Researcher: The target is a RidA family protein from Streptomyces, and this sequence may be just one domain of it: MAEANMAVEEQGSPGTTFLVAPTADTDMMDKLGLGGAALAGDRLFAGAMAINLKTLARLEEAKTVADETRICLDSVKATLERGGGTLSDIAKMTCYASDQEHIPEMWRTLNDIFAPGPCPKRITLVAGIAGDCRVEFEILAVVPQEDGR

The starting design is a 94-residue minibinder: MSEKEEAIKSLEQYLSNLEKYVEARKEPDSPDYINAYFNLQFLLKILKYLAEKDIGVDEEDVEKLSDNPDELTDEEVQQQIEIVKAEIERLKNS

Predicted complex (target, then binder):
Amino acid sequence: MAEANMAVEEQGSPGTTFLVAPTADTDMMDKLGLGGAALAGDRLFAGAMAINLKTLARLEEAKTVADETRICLDSVKATLERGGGTLSDIAKMTCYASDQEHIPEMWRTLNDIFAPGPCPKRITLVAGIAGDCRVEFEILAVVPQEDGR
Amino acid sequence: MSEKEEAIKSLEQYLSNLEKYVEARKEPDSPDYINAYFNLQFLLKILKYLAEKDIGVDEEDVEKLSDNPDELTDEEVQQQIEIVKAEIERLKNS
Repeated sequence: MAEANMAVEEQGSPGTTFLVAPTADTDMMDKLGLGGAALAGDRLFAGAMAINLKTLARLEEAKTVADETRICLDSVKATLERGGGTLSDIAKMTCYASDQEHIPEMWRTLNDIFAPGPCPKRITLVAGIAGDCRVEFEILAVVPQEDGR
Repeated sequence: MSEKEEAIKSLEQYLSNLEKYVEARKEPDSPDYINAYFNLQFLLKILKYLAEKDIGVDEEDVEKLSDNPDELTDEEVQQQIEIVKAEIERLKNS
């Protein structure tokens, strides 16, 4: 687990490290103009979609909005671990739904994921989302730094 | 999902957005037009990547697809649709 979650560091601006999953297809990401999550000091920035980048289609596992939300938050959790944090380190999140009808199920699922701890401050918007995804998330986290950093 | 299934799905997504694009460009200020155009641009990059990696998609057919569909006549966009439908059928029958 630890080795699978180790960050693959890439050059960024001074003070910023990009966190790319070890299994990521970096050649494809580069050609599509996509980047990984970013760590700047103790601030971690990440987004998540349950999308297959080779098809621009929602993952088959994302059958319900709840499934889709859990997939996204599993991705966020993995990214936080690569940056030295956990879900409890999320300070703020923005939630996007492709239709207002998806919001109740999305919110219930988020509440379940964060229980029994406090939910982060979140703002929810209805917006077009790439492909046929129904939800998308972006987060800001404050993560512990190694050696008291 | 297998590489063949992924290629078919990518082409089906391209076809779906191309069909939406044809209808939506009658009203180019609409969100539907903007979304279809954006999805087509991204999917073309995906199809070119798949063709380059020899993952199901025929490079010659992808090269026929325009990266600027706004410059195409309605007849030319219909030709794009026919190319994509034929490629999907080929893969499903291979």

Where does it sit on the target?

Modeller: Its first two helices lie against a helical stretch of the target around Asp27 to Leu32 and a loop running through Asn52 to Ala57. That surface mixes charged and nonpolar side chains with accessible backbone. Every structure and verdict here comes from computation, not measurement.

Researcher: What happens with Q13T/N35V/L47N, one swap in helix 1 and two in helix 2?

Modeller: The design is a far better predicted binder and becomes the parent. Binder Gln13 hydrogen-bonds to the backbone of target Leu56 and rests against Ala57; the shorter Thr13 bonds to the backbone of Thr55 instead. Binder Asn35 has no lasting contact, whereas Val35 lies against target Gly128, where the lack of a side chain may let a small nonpolar group come close. Position 47 stays clear of the target as either Leu or Asn, and binder Ile46 picks up target Met28. Since the swaps arrive together, none can be credited alone.

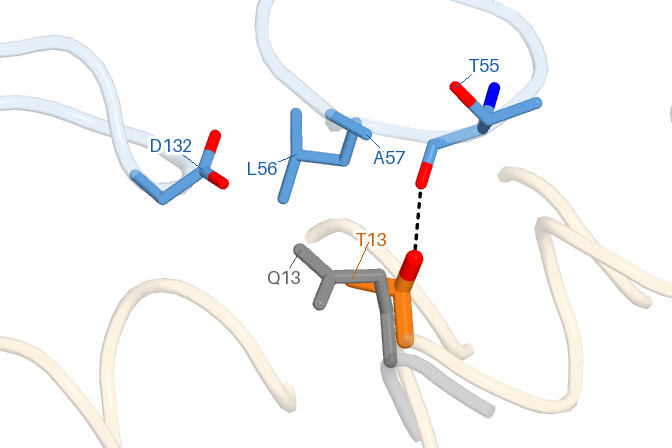
Q13T beside target Thr55, Leu56 and Ala57, with the old side chain in gray, the new one in orange and target residues in blue. Here and below, any dashes link polar atoms that lie close in one sampled model; the description keeps to bonds found in a majority of the models.

Researcher: How does K9E, in helix 1 of that parent, fare?

Modeller: It gives a much poorer predicted binder. Binder Lys9 leans on target Thr55. Glu9 keeps that contact and adds Ala57, and binder Ser10 now touches Thr55 too, so the contacts don't explain the drop. The reversed charge may be unwelcome near target Glu60, but that is an inference.

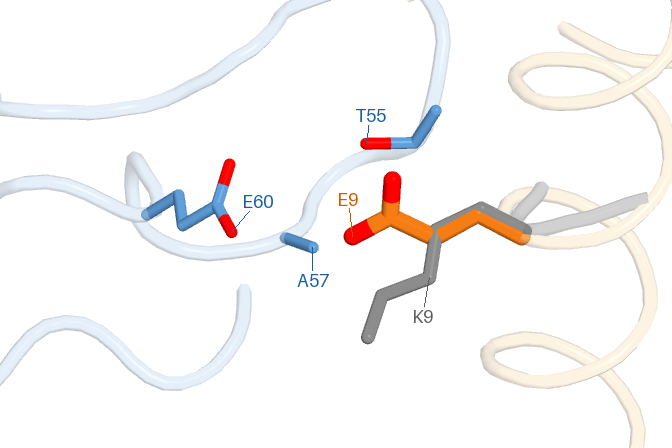
K9E with target Thr55, Ala57 and Glu60.

Researcher: And the opposite charge reversal, E6K?

Modeller: Also a far poorer predicted binder. In the parent, binder Glu6 hydrogen-bonds to target Asn52 and forms a salt bridge with Lys54. The variant can't be placed reliably on the target, so its contacts are unknown. Lysine presumably fails to accept the hydrogen bond and brings positive charge toward another lysine.

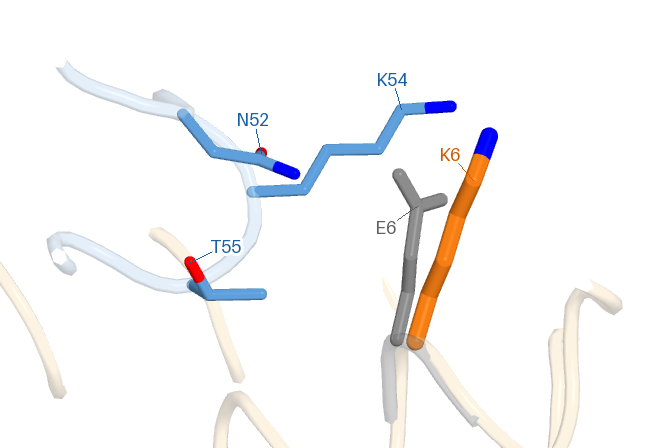
E6K, superimposed on the parent's pose, with target Asn52, Lys54 and Thr55.

Researcher: What about K53Y, in helix 2?

Modeller: That design comes out a much poorer predicted binder, with no dependable binding arrangement. Binder Lys53 forms a salt bridge with target Asp27, and target Lys31 is nearby. Tyrosine replaces a flexible, charged chain with a bulky neutral ring, which may fit badly beside these charged residues.

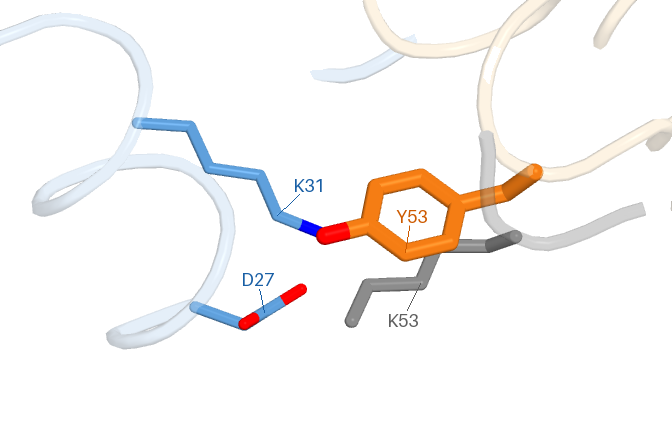
K53Y with target Asp27 and Lys31.

Researcher: K53R keeps the positive charge. What does it do?

Modeller: It too makes a far poorer predicted binder. Arginine could in principle pair with target Asp27 as the lysine does, yet the model finds no convincing placement. Positive charge evidently isn't enough at binder position 53. Bulk, which arginine and tyrosine share, is a possible cause.

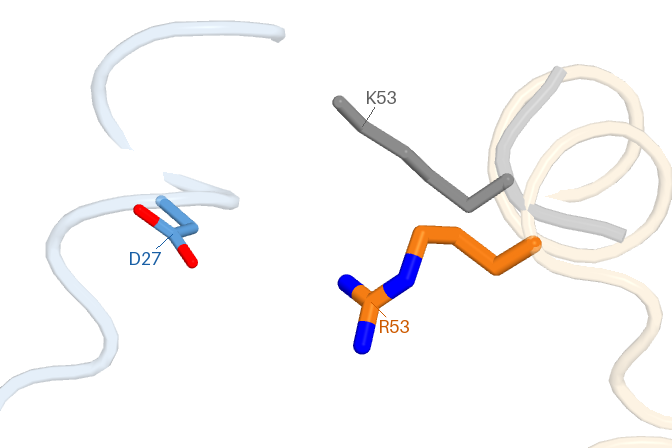
K53R with target Asp27.

Researcher: How about Y49H, one helical turn earlier?

Modeller: The result is a much poorer predicted binder. Binder Tyr49 hydrogen-bonds to target Asp25 and lies across Asp27, Met28 and Lys31. With histidine the docking becomes uncertain. Its smaller, more polar ring probably covers the nonpolar parts of that helix less well, and it lacks the reach of the tyrosine hydroxyl.

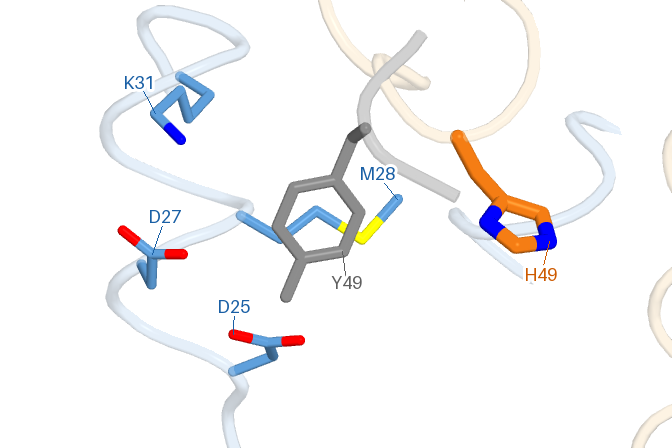
Y49H, overlaid on the parent's pose, with target Asp25, Asp27, Met28 and Lys31.

Researcher: Back in helix 1, what comes of S10Y?

Modeller: A far poorer predicted binder, whose position on the target is unresolved. Binder Ser10 hydrogen-bonds to the backbone of target Lys54. For so short a side chain to reach backbone, helix and loop must lie close together. A tyrosine ring likely has no room there and could not put its hydroxyl in the same place.

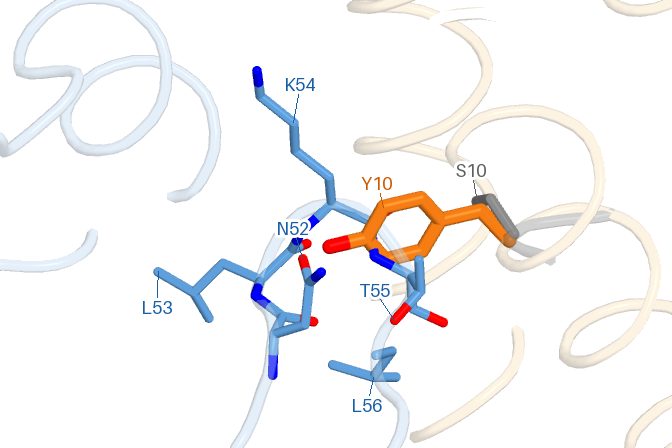
S10Y, set onto the parent's pose, with the target loop from Asn52 to Leu56.

Researcher: What does M1K do, at the very start of the chain?

Modeller: It yields a much poorer predicted binder. Binder Met1 sits in a loop and makes no consistent contact with the target in this parent, while the lysine variant has no trustworthy pose. The contacts offer no explanation.

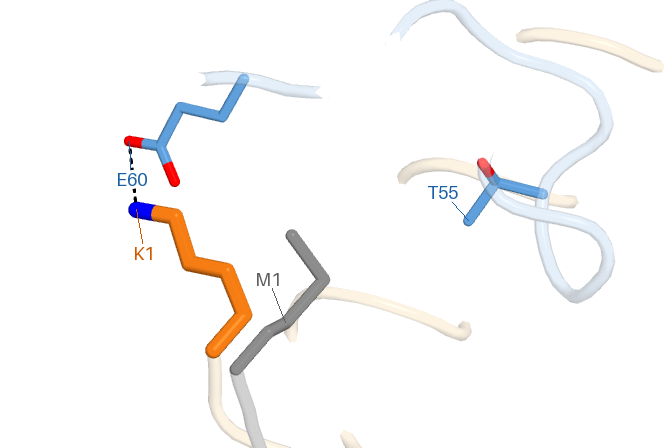
M1K with target Thr55 and Glu60.

Researcher: Take K9E/K45M/Y49R together. How do they do?

Modeller: The combination is a far poorer predicted binder and cannot be docked with any certainty. In the parent, binder Lys9 touches target Thr55, binder Lys45 rests on target Leu32, and binder Tyr49 covers the target helix. K9E is already costly alone, and arginine at 49 would put a positive charge near target Lys31. Neither K45M nor Y49R can be judged separately from this design.

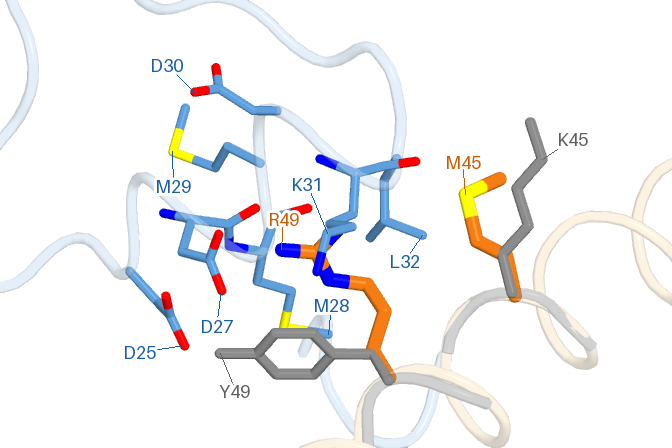
Y49R and K45M, placed on the parent's pose, with target residues including Asp25, Met28, Lys31 and Leu32.

Researcher: And F38M, in helix 2?

Modeller: That is about as good a predicted binder as the parent, which stays in place. Binder Phe38 sits against target Ala130, and Met38 does the same, though binder Phe42 loses touch with target Leu34. The alanine seems content with either nonpolar partner, so an aromatic ring appears unnecessary here.

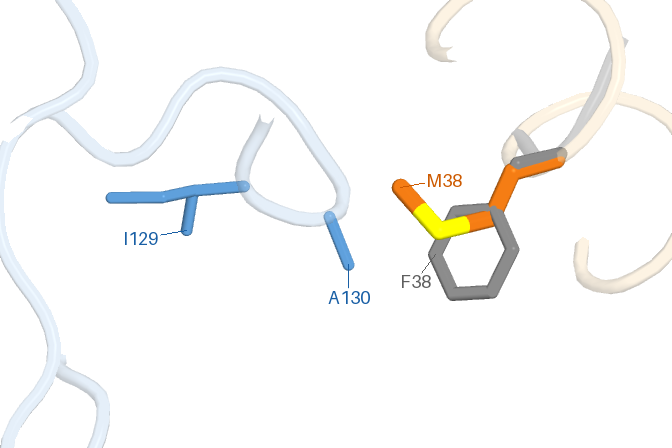
F38M with target Ile129 and Ala130.

Researcher: What is the verdict on E6F?

Modeller: A much poorer predicted binder, again without a reliable pose. Phenylalanine can make neither the hydrogen bond to target Asn52 nor the salt bridge to Lys54 that binder Glu6 provides. Taken with E6K, this suggests that position 6 needs a side chain able to accept hydrogen bonds, probably an acidic one.

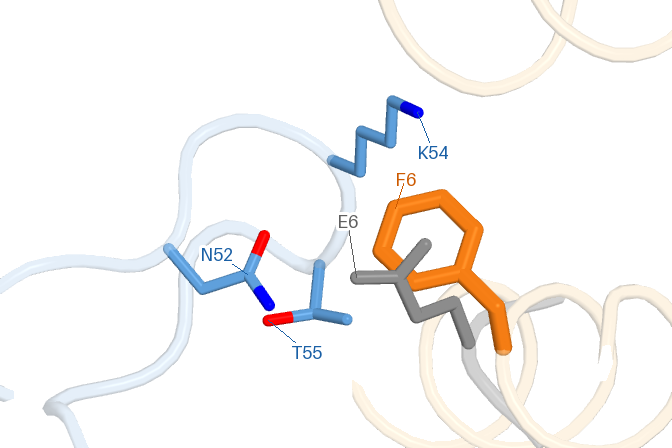
E6F, superimposed on the parent's pose, with target Asn52, Lys54 and Thr55.

Researcher: N39Q lengthens a side chain by one methylene. How does it fare?

Modeller: It makes a far poorer predicted binder. Binder Asn39 nestles against target Leu56 and Gly131 and hydrogen-bonds to the Gly131 backbone, tying into both target loops. Gln39 holds no lasting contact at all. Binder Val35 also comes away from target Gly128, while binder Met1 gains a contact with target Glu60. The amide chemistry is unchanged, so length is the likely problem: backbone has little freedom to move and meet a displaced partner.

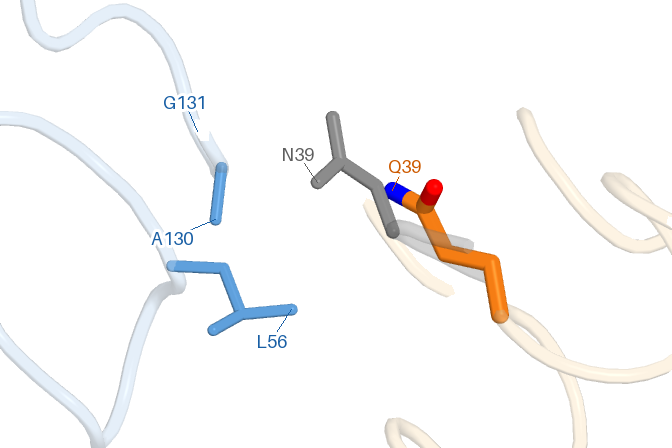
N39Q with target Leu56, Ala130 and Gly131.

Researcher: What about K9Q/T13P/E52T?

Modeller: That design is a much poorer predicted binder, and where it would sit is unclear. The parent has binder Lys9 against target Thr55, binder Thr13 bonded to the backbone of that same residue, and binder Glu52 in a salt bridge with target Lys31. Proline has no hydroxyl and tends to disrupt a helix, and threonine at 52 has no charge to offer the lysine. Both are plausible causes, but the blame can't be divided among the three swaps.

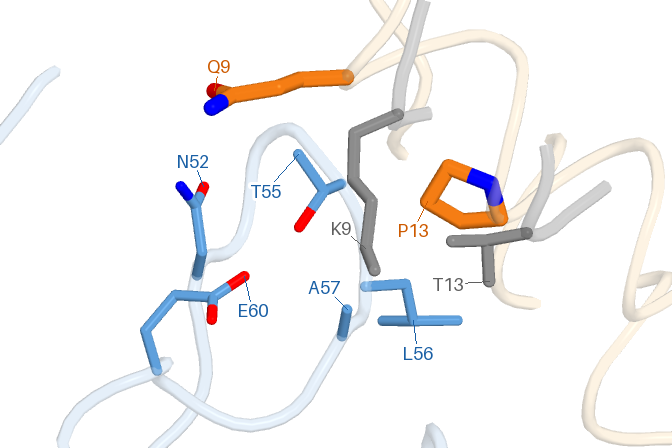
T13P and K9Q, overlaid on the parent's pose, with target Asn52, Thr55, Leu56, Ala57 and Glu60.

Researcher: How does L43A turn out?

Modeller: As a far poorer predicted binder, lacking a credible placement. Binder Leu43 presses against target Leu56, as do its helix 2 neighbours Asn39, Phe42 and Ile46. Trimming it to a methyl group probably opens a gap in this largely nonpolar cradle.

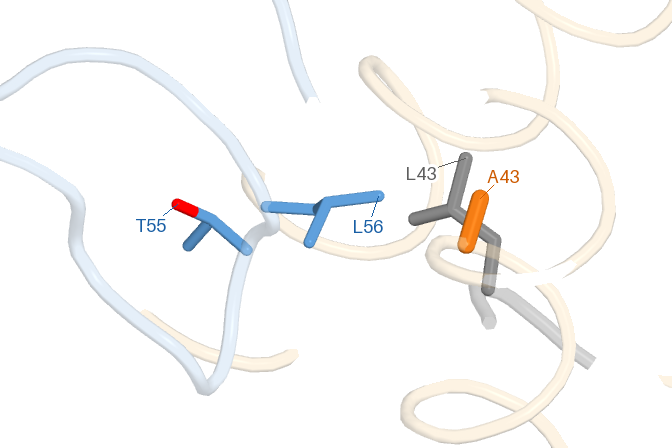
L43A, set onto the parent's pose, with target Thr55 and Leu56.

Researcher: And Y49V?

Modeller: It is a poorer predicted binder, plainly so, though the drop is smaller than with histidine. Binder Val49 still touches target Met28 and Lys31, but gives up the tyrosine's hydrogen bond to Asp25 and its contact with Asp27. Nonpolar contact may be what preserves the pose, while tyrosine's larger surface and hydroxyl seem to add something neither replacement supplies.

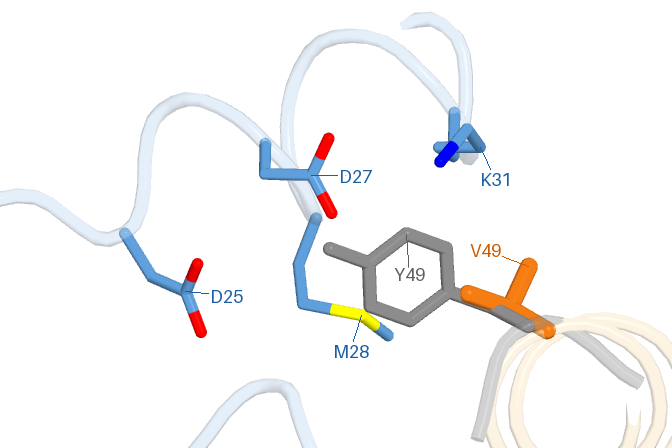
Y49V with target Asp25, Asp27, Met28 and Lys31.

Researcher: What does F42M do, in the middle of helix 2?

Modeller: It gives a better predicted binder and is carried forward as the new parent. Binder Phe42 contacts target Leu34 and Leu56; Met42 keeps Leu56 and trades Leu34 for Leu32. Both side chains are nonpolar, so the gain probably reflects shape, with a flexible chain settling between the leucines more easily than a rigid ring.

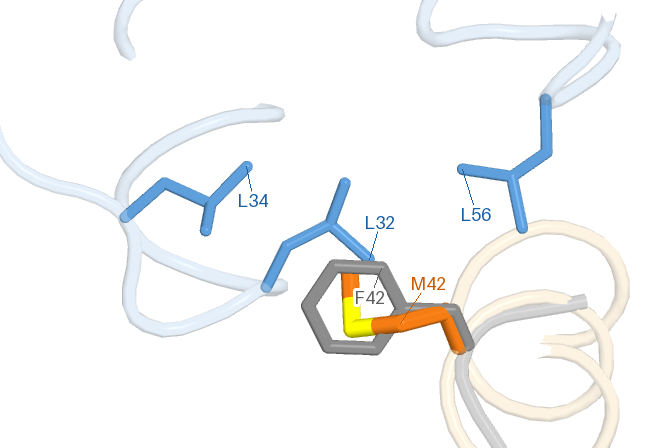
F42M with target Leu32, Leu34 and Leu56.

Researcher: On that parent, what happens with K53D?

Modeller: The design is a better predicted binder, and the swap is kept. Binder Lys53 pairs with target Asp27; Asp53 forms its salt bridge with target Lys31 instead, despite lying near the like charge of Asp27. Binder Tyr49 changes partners too, leaving target Asp25 and Asp27 to bond with the Lys31 backbone and rest on Leu32. Binder Glu6 loses its salt bridge to target Lys54 but keeps its bond to Asn52.

The Asp27 pairing is therefore dispensable, and losing it can't by itself explain the tyrosine and arginine results. A short acidic side chain may simply suit this spot better than large neutral or positive ones, although those two were tried before F42M.

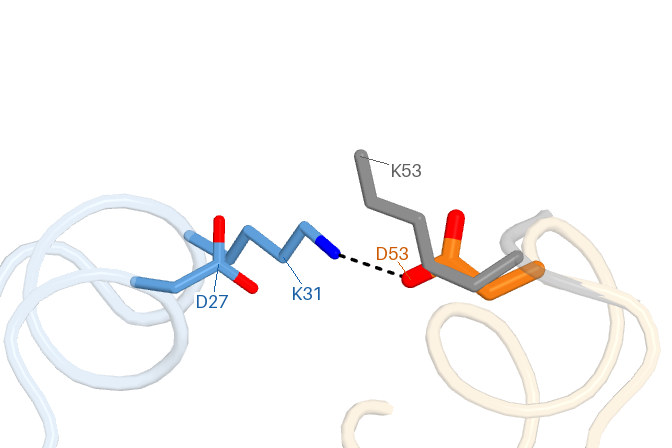
K53D with target Asp27 and Lys31.

Researcher: Which design is best overall?

Modeller: That one, carrying Q13T/N35V/F42M/L47N/K53D. It is a far better predicted binder than the start, and its interface is modelled with confidence. Its sequence is: MSEKEEAIKSLETYLSNLEKYVEARKEPDSPDYIVAYFNLQMLLKINKYLAEDDIGVDEEDVEKLSDNPDELTDEEVQQQIEIVKAEIERLKNS

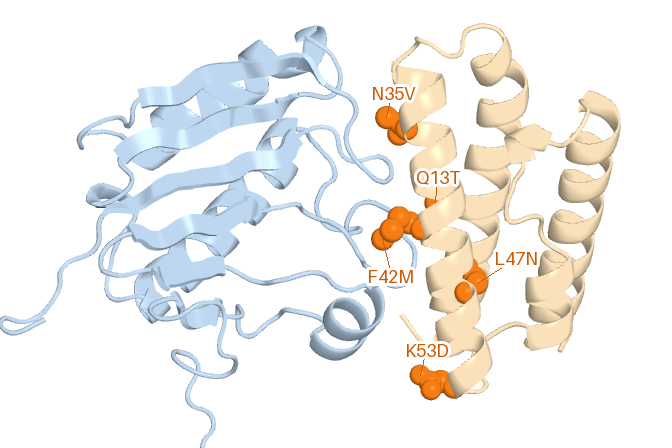
The whole final complex, with the target in pale blue, the binder in pale orange and side chains that differ from the start as orange spheres.

Researcher: So what does this target want from a binder?

Modeller: The predictions favor a nonpolar centre on helix 2, with flexible Met42, full-sized Leu43 and Ile46 around target Leu56, and Met42 and Ile46 also reaching Leu32. Around it they favor short polar side chains that meet target backbone: binder Ser10 at Lys54, Asn39 at Gly131 and Thr13 at Thr55. Thr13, like Val35 against target Gly128, has support only as part of a combined change.

At the edges, they favor binder Glu6 facing target Asn52, Lys9 on target Thr55, and Tyr49 and a short acid at 53 beside target Lys31. Binder position 38 accepts either Phe or Met against target Ala130.

They disfavor enlarging binder Ser10 or Asn39, shrinking Leu43 or Tyr49, putting Lys or Phe at 6, an acid at 9, or Tyr or Arg at 53. Lysine at position 1 is disfavored too, for no evident reason.